# Designing a minibinder against a phage tail protein

The target is a phage tail protein from *Rodentibacter pneumotropicus*, possibly a single domain of it.

Target sequence: MIQTYFIEFNDIFGTNSGLGGYGQKQLTWATSFIGKPIVFGSITTSLEDYHDAGVNILTKSTNTTLYWYNYEHGHPNQGLSRLQFLAIGRWK

Starting binder: GLDDFSDYRKPNSNLEINEKRAKAILKRYKAYMPDVDLEKDLKLIEKSKYTFKYSTTDKKGRKWIVTVTYEPNGNVGVVIIRLDDD

Predicted structure:
């Protein structure tokens, strides 16, 4: 099973709220894996010269739950951002 | 650029929630579903306040579940699942 998540929001750390804000983030997989999936994470921004953002996927992630941090250095309100997760694993 | 992002980039308390907009969002994600015909065979299987879930089958007979969330706060979520046999 392959699950791909795309989450679009304004800013990275600009508001310190929701998925763009400071702090640890989590989501529940739409379909649980039977074991810990392989997960790739990235961030895309609408500003072509912005290069100071990324995703850190946490080792405490499980077959049901992804845990991560966004990180960035730069100005608030850097335009639009999109988190991108690719998870690969068995579902049965 | 901006062409890669959905149109709902700012909070909008008057945002209209409908399938036409949900499918427009999905079209921006077509590259992640190259064997899926987004103009045909998207079957709505679940709907909640801001969320539309579709099922479809691609040209190779693989089953897909695709979910779109778009909210008045400007957040957009897209979940693309390919179900593999085995």
């Amino acid at each position: 099973m392959i699950q791909t998540y795309f989450i679009e929001f304004n800013d990275i750390f600009g508001t310190n709220s929701g998925l763009g804000g400071y702090g640890q983030k989590q989501l529940t997989w739409a379909t649980s894996f039977i074991g810990k999936p392989i997960v790739f994470g990235s961030i895309t921004t609408s500003l072509e010269d912005y290069h100071d953002a990324g995703v850190n996927i946490l080792t405490k992630s499980t077959n049901t739950t992804l845990y991560w941090y966004n990180y960035e250095h730069g100005h608030p309100n850097q335009g639009l951002s999109r988190l991108q997760f690719l998870a690969i694993g068995r579902w049965k | 650029g901006l062409d890669d992002f959905s149109d709902y980039r700012k909070p909008n308390s008057n945002l209209e929630i409908n399938e036409k907009r949900a499918k427009a969002i999905l079209k921006r994600y077509k590259a992640y579903m190259p064997d899926v015909d987004l103009e045909k065979d998207l079957k709505l299987i679940e709907k909640s306040k801001y969320t539309f879930k579709y099922s479809t089958t691609d040209k190779k007979g693989r089953k897909w579940i695709v979910t779109v969330t778009y909210e008045p706060n400007g957040n957009v979520g897209v979940v693309i699942i390919r179900l593999d046999d085995d």

All structures and changes in binding described here are computed predictions, unconfirmed by measurement.

## The binder's fourth strand and the loops at either end

Problem 1. The starting binder serves as the parent, the best design so far. Does changing its Val78 to Thr leave binding unchanged?

Solution. No, predicted binding falls sharply. Val78, in the fourth strand, makes a backbone hydrogen bond with target Phe6 and rests against it. With Thr, no reliable bound arrangement emerges. The two side chains are similar in shape, so the hydroxyl probably suits this nonpolar spot poorly.

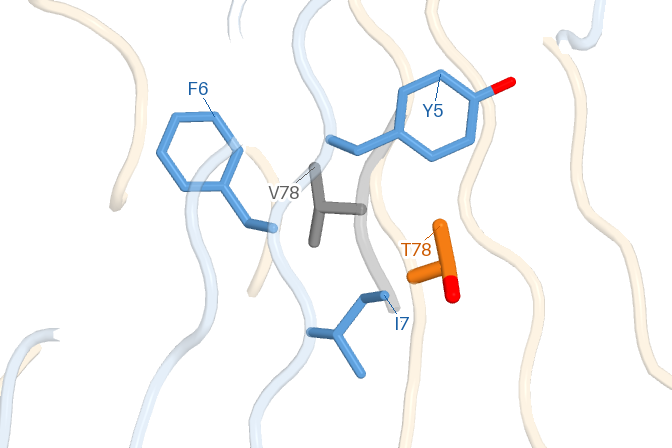
Val78 to Thr, overlaid on the parent's pose near target Tyr5, Phe6 and Ile7, with the old side chain gray, the new one orange and target residues blue. Here and below, any dashes link polar atoms that lie close in one sampled model; some don't hold up in repeat predictions, and the text doesn't count them.

Problem 2. Do Ser6 to Val and Val78 to Leu together improve recognition of the target?

Solution. No, predicted recognition worsens. Leu78 keeps both interactions with target Phe6, binder loop position 6 has no lasting contact either way, and binder Leu2 gains one with target Ser46. The contacts do not explain the loss.

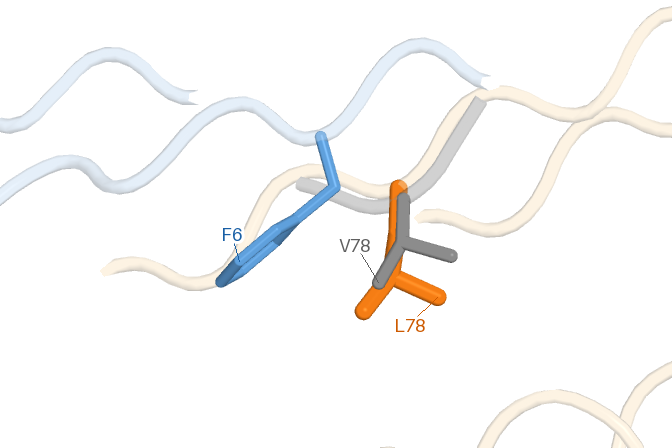
Val78 to Leu beside target Phe6.

Problem 3. Should we worry that Val78 to Leu alone might wreck binding?

Solution. No, it is predicted to leave binding about the same. Leu preserves the backbone bond and nonpolar contact with target Phe6, so the site appears to tolerate extra bulk better than polarity. The loss in step 2 therefore points to Ser6 to Val, or to the combination. The parent keeps Val78.

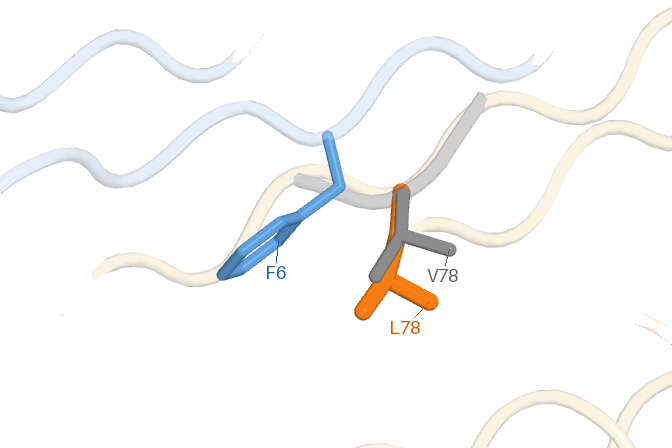
Val78 to Leu, as a single substitution, beside target Phe6.

Problem 4. Is the variant with Asp84 to Glu and Asp86 to Pro an improvement or a regression?

Solution. A predicted regression. In the binder's tail, Asp84 hydrogen-bonds to target Trp91 through backbone. Glu84 instead lies against Trp91 and bonds to target Lys92, which position 86 only grazes in either form.

The binder also shifts. Its Tyr29 trades target Glu8 and Arg82 for Thr4, its Tyr32 leaves target Phe6, and its Tyr8 reaches target Arg82. This rearrangement may be the cost, though neither substitution can be singled out.

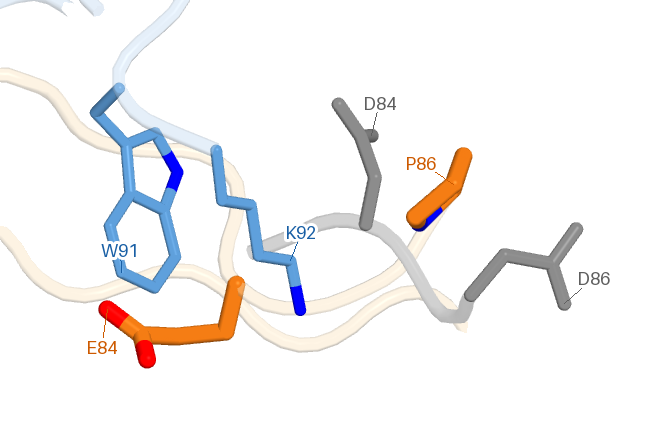
Asp84 to Glu and Asp86 to Pro near target Trp91 and Lys92, with the parent overlaid on the new pose.

Problem 5. Does Asp86 to Thr leave binding unchanged?

Solution. Yes, essentially, in the prediction. The binder's terminal residue goes from brushing target Lys92 to brushing target Arg90, so its charge seems to matter little. The parent stays.

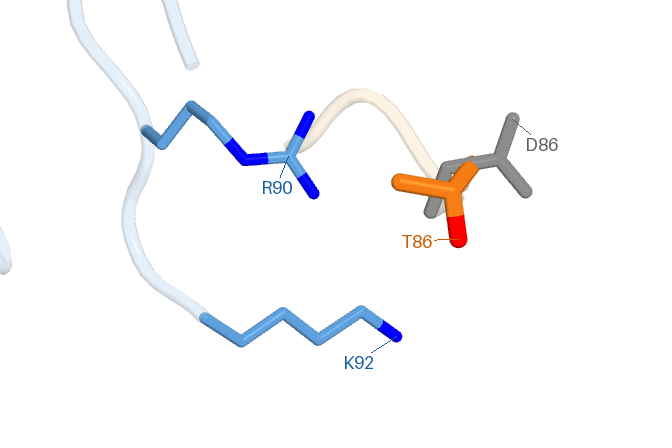
Asp86 to Thr near target Arg90 and Lys92.

Problem 6. Does Val79 to Glu improve recognition?

Solution. No, predicted recognition is far worse. Val79, in the fourth strand, sits against target Tyr5. Glu keeps that contact, touches target Ala30 and hydrogen-bonds to its backbone. The extra bond probably cannot repay the cost of drawing a charge out of water into these nonpolar surroundings.

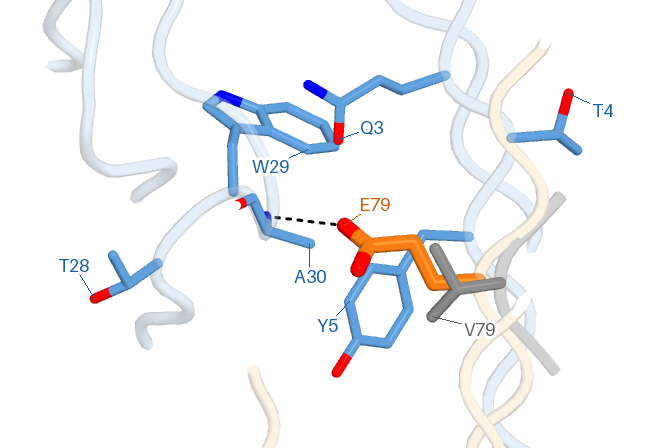
Val79 to Glu near target Gln3, Tyr5, Trp29 and Ala30.

Problem 7. Is there reason to fear that Asp84 to Ile harms binding?

Solution. Yes, binding is predicted to weaken. The hydrogen bond to target Trp91 disappears, and Ile84 meets target Gln3 and Ala30 in a different pose. Both replacements of Asp84 accompany a moved binder, suggesting that this short, polar residue helps seat the tail.

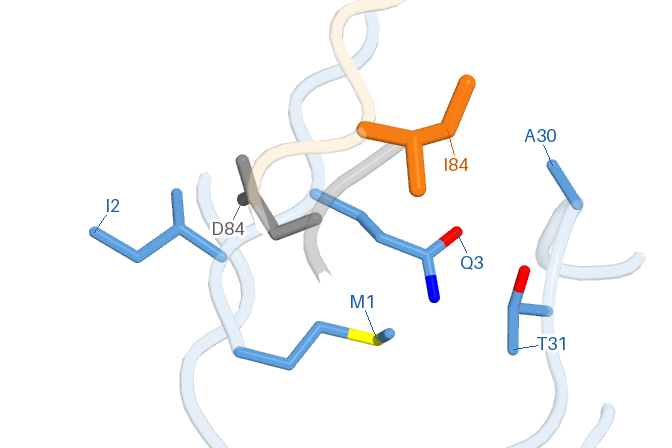
Asp84 to Ile near target Met1, Gln3 and Ala30, with the parent overlaid on the new pose.

Problem 8. Are Phe5 to Leu and Val79 to Met together an improvement or a regression?

Solution. A predicted regression. Phe5, in the binder's opening loop, covers target Thr44, Thr45, Ser46, Leu80 and Arg82, whereas the smaller Leu reaches only Glu8 and Arg82. Met79 retains target Tyr5 and adds Ala30. Either the lost coverage or the longer, more flexible Met could be responsible.

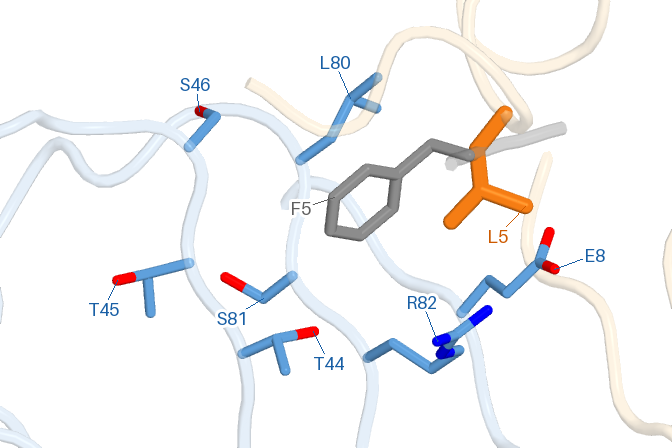
Phe5 to Leu near target Glu8, Thr44, Thr45, Ser46, Leu80 and Arg82.

## The first helix and the paired strands

Problem 9. Does Tyr29 to Gly leave binding unchanged?

Solution. No, predicted binding drops steeply. From the binder's first helix, Tyr29 lays its ring against target Phe6 and Arg82 and hydrogen-bonds to target Glu8. With Gly, the model finds no convincing placement for the binder. Losing that side chain is the likely cause, and Gly may also loosen the helix.

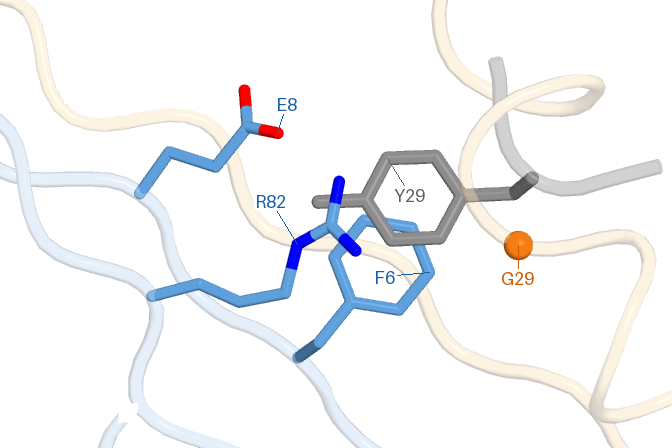
Tyr29 to Gly beside target Phe6, Glu8 and Arg82.

Problem 10. Do Lys10 to Leu and Ile81 to Val improve recognition?

Solution. Yes, predicted recognition improves, and this variant becomes the parent. Binder loop position 10 has no persistent target contact in either form. In the fourth strand, Val81 touches target Met1 and Gln3 just as Ile did. The smaller side chain may fit more comfortably, but the contacts do not show which substitution helps.

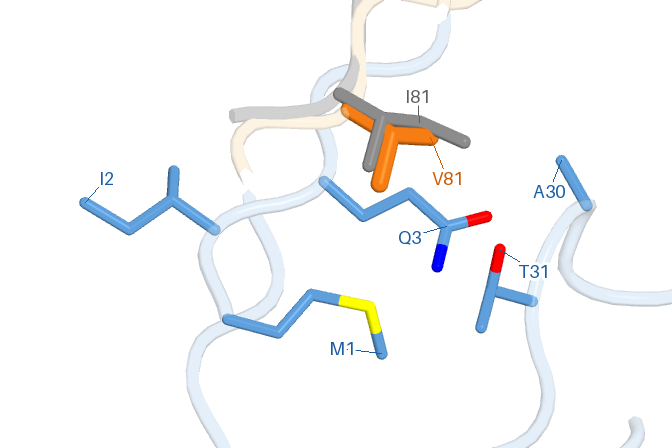
Ile81 to Val near target Met1, Ile2 and Gln3.

Problem 11. Should we worry about combining Val76 to Tyr with Asp85 to Tyr?

Solution. Yes, binding is predicted to be much weaker. Val76, in the fourth strand, pairs its backbone with target Glu8 and nestles against it, while Tyr76 touches target Asn10 instead. In the tail, Asp85 has a salt bridge to target Lys92, which Tyr85 exchanges for backbone pairing and side-chain contact with target Ile2. The binder adopts another pose, perhaps because the original cannot accommodate one or both rings.

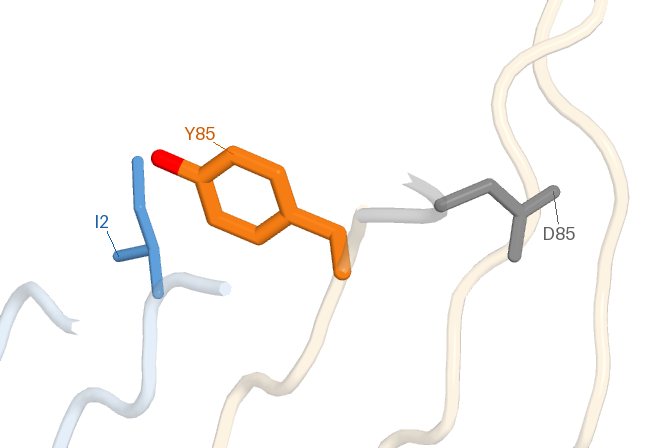
Asp85 to Tyr beside target Ile2, with the parent overlaid on the new pose.

Problem 12. Is Tyr29 to Leu an improvement or a regression?

Solution. A predicted regression. Leu only skims target Phe6 and loses both the Arg82 contact and the Glu8 hydrogen bond. Binder Leu2 picks up target Thr44, Thr45 and Ser46, apparently without compensating. Hydrophobicity alone seems insufficient here, since Tyr also supplies reach and a hydroxyl.

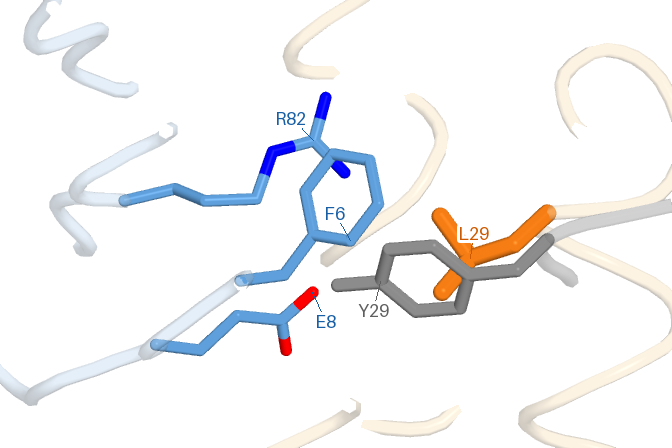
Tyr29 to Leu beside target Phe6, Glu8 and Arg82.

Problem 13. Do Phe5 to Tyr and Tyr29 to Gly leave binding unchanged?

Solution. No, predicted binding falls a long way. Binder Phe5 has no stable contact in this parent, and its Tyr replacement finds target Leu80, but Gly29 retains only a faint touch on target Phe6.

Binder Arg28 gains a backbone hydrogen bond with target Arg82, bringing like charges close, and binder Tyr32 meets target Thr4. The binder's Val76 loses its packing on target Glu8, and its Asp85 loses the salt bridge. Given step 9, Gly29 is probably the main cause.

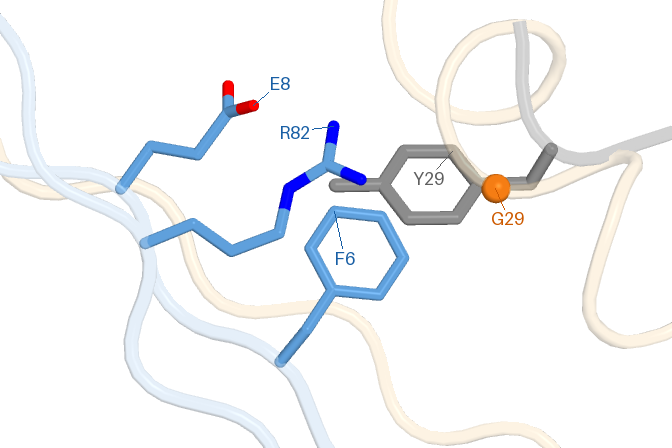
Tyr29 to Gly, in the double variant, beside target Phe6, Glu8 and Arg82.

Problem 14. Does Val76 to Ile improve recognition?

Solution. Yes, predicted recognition improves, and Ile76 joins Leu10 and Val81 in the new parent. Ile keeps the backbone bond to target Glu8 but no longer packs against it. Binder Phe5 gains target Ser46, Ser81 and Arg82, while binder Arg28 loses a salt bridge to target Glu8 and binder Ile80 leaves target Phe6.

Like Val, Ile branches near the backbone and suits a strand. Its benefit may be an indirect reseating of the opening loop, though the contacts do not settle this.

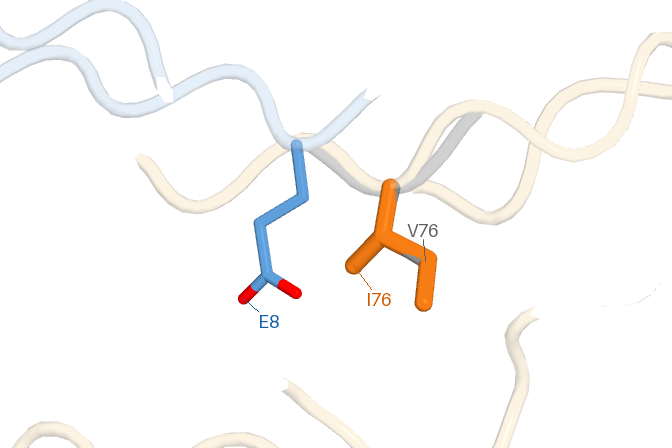
Val76 to Ile beside target Glu8.

## The opening loop and the far end of the fourth strand

Problem 15. Might Arg9 to Ile spoil binding?

Solution. No, predicted binding hardly moves. Neither side chain at this binder loop position holds a contact with the target, which probably explains why the charge is dispensable. The parent keeps Arg9.

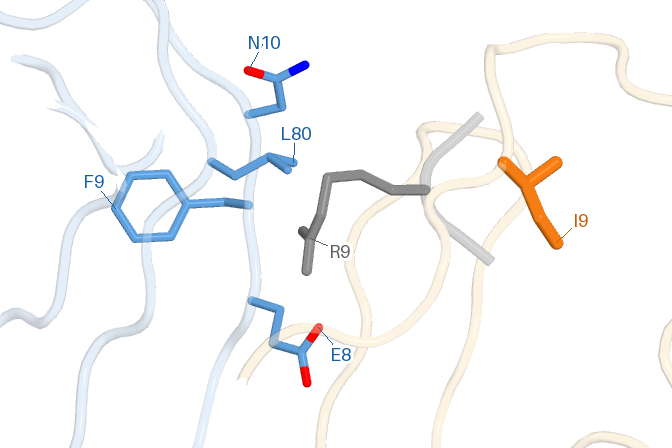
Arg9 to Ile, with target Glu8, Phe9, Asn10 and Leu80.

Problem 16. Are Asp4 to Pro and Leu83 to Ala together an improvement or a regression?

Solution. A large predicted regression. Binder Asp4 has a backbone hydrogen bond with target Arg82, which Pro loses. Leu83, at the strand's end, packs against target Met1 and Trp91, whereas Ala scarcely reaches Met1.

Binder Phe5 also loses target Ser81 and Arg82, and binder Ser6 loses its backbone bond to target Glu8. Contacts regained by binder Arg28, Ile76 and Ile80 apparently do not compensate. A stiffened loop and a poorly filled hydrophobic site could both contribute.

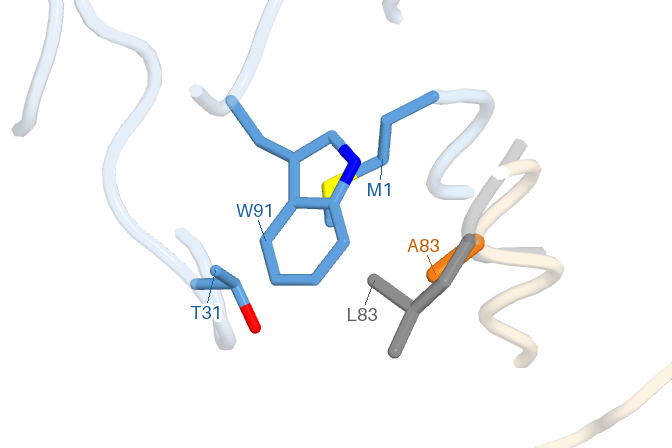
Leu83 to Ala near target Met1, Thr31 and Trp91.

Problem 17. Do Phe5 to Ile and Ser6 to Val leave binding unchanged?

Solution. Yes, predicted binding is about level, and the parent stays. Binder position 5 gives up its whole patch around target Thr44 and Leu80, and position 6 stops hydrogen-bonding to target Glu8.

Meanwhile, binder Arg28 forms a salt bridge with target Glu8, Ile76 packs against that residue, and binder Tyr32 bonds to target Arg82. These gains may offset the losses. Compared with step 2, this suggests that the effect of Val6 depends on context.

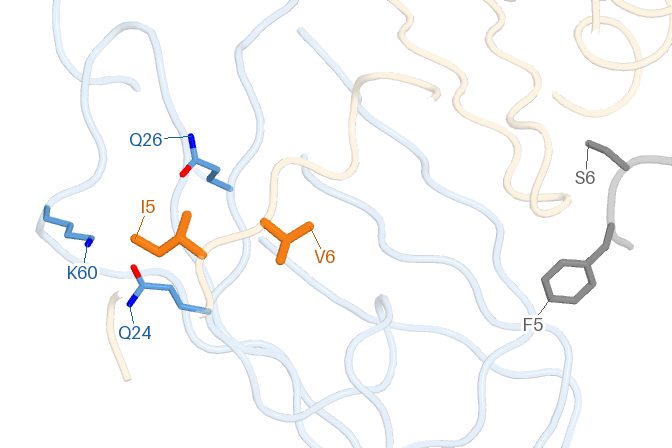
Phe5 to Ile and Ser6 to Val, with target Gln24, Gln26 and Lys60 drawn and the parent overlaid on the new pose.

Problem 18. Do Asp3 to Glu and Val81 to Ile improve recognition?

Solution. No, predicted recognition worsens. Binder position 3 stays clear of the target, and Ile81 still touches target Met1 and Gln3. Binder Val79 loses target Gln3, and at target Glu8 the bonds from binder Ser6 give way to contacts from Arg28 and Ile76. Together with step 10, this suggests a preference for Val81, although neither step isolates it.

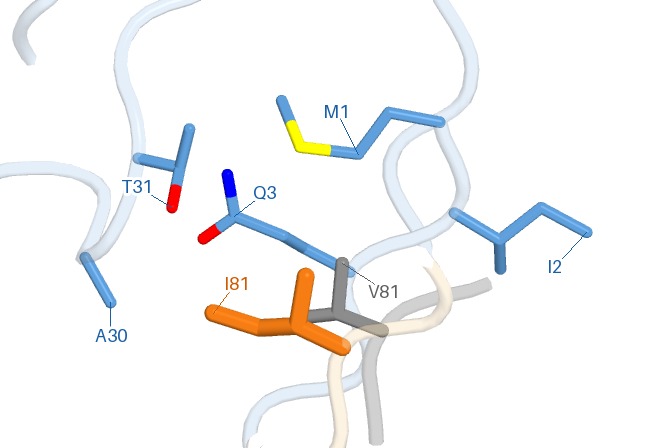
Val81 to Ile near target Met1, Ile2 and Gln3.

## What this target wants from a binder

The best design is the parent from step 14, carrying Lys10 to Leu, Val76 to Ile and Ile81 to Val. Its interface is modelled with confidence, and it is predicted to bind far better than the starting binder.

Final binder: GLDDFSDYRLPNSNLEINEKRAKAILKRYKAYMPDVDLEKDLKLIEKSKYTFKYSTTDKKGRKWIVTVTYEPNGNIGVVIVRLDDD

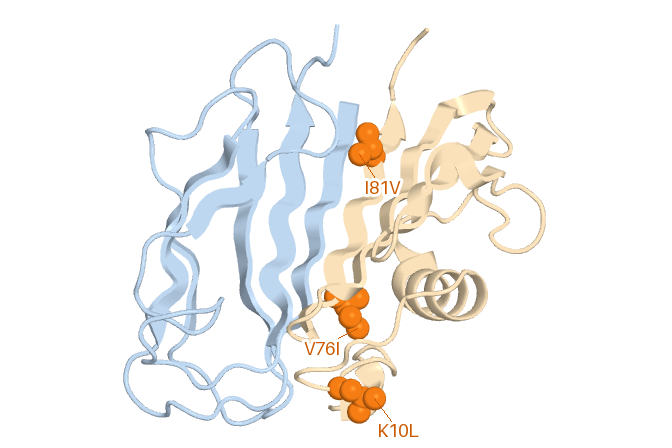
The final complex, with the target pale blue, the binder pale orange and side chains that differ from the start as orange spheres.

The predictions favor a binder strand that pairs with the target's first strand, with binder positions 76, 78, 80 and 82 bonding through backbone to target Glu8, Phe6, Thr4 and Ile2. Along it they favor aliphatic side chains: Ile at 76, Val or Leu at 78, Val at 79, probably Val at 81, and probably Leu at 83 against target Met1 and Trp91.

They also favor Tyr at binder position 29, spanning target Phe6, Glu8 and Arg82, and Asp at 84 beside target Trp91. The opening loop's contacts through Phe5 and Ser6 appear replaceable, and binder positions 9 and 86 tolerate the single substitutions tried.

The models argue against polarity at binder position 78, negative charge at 79, a smaller side chain at 29 and replacing Asp84. Tyr at 76 and 85, and Pro4 with Ala83, also look best avoided, though these appear only as pairs.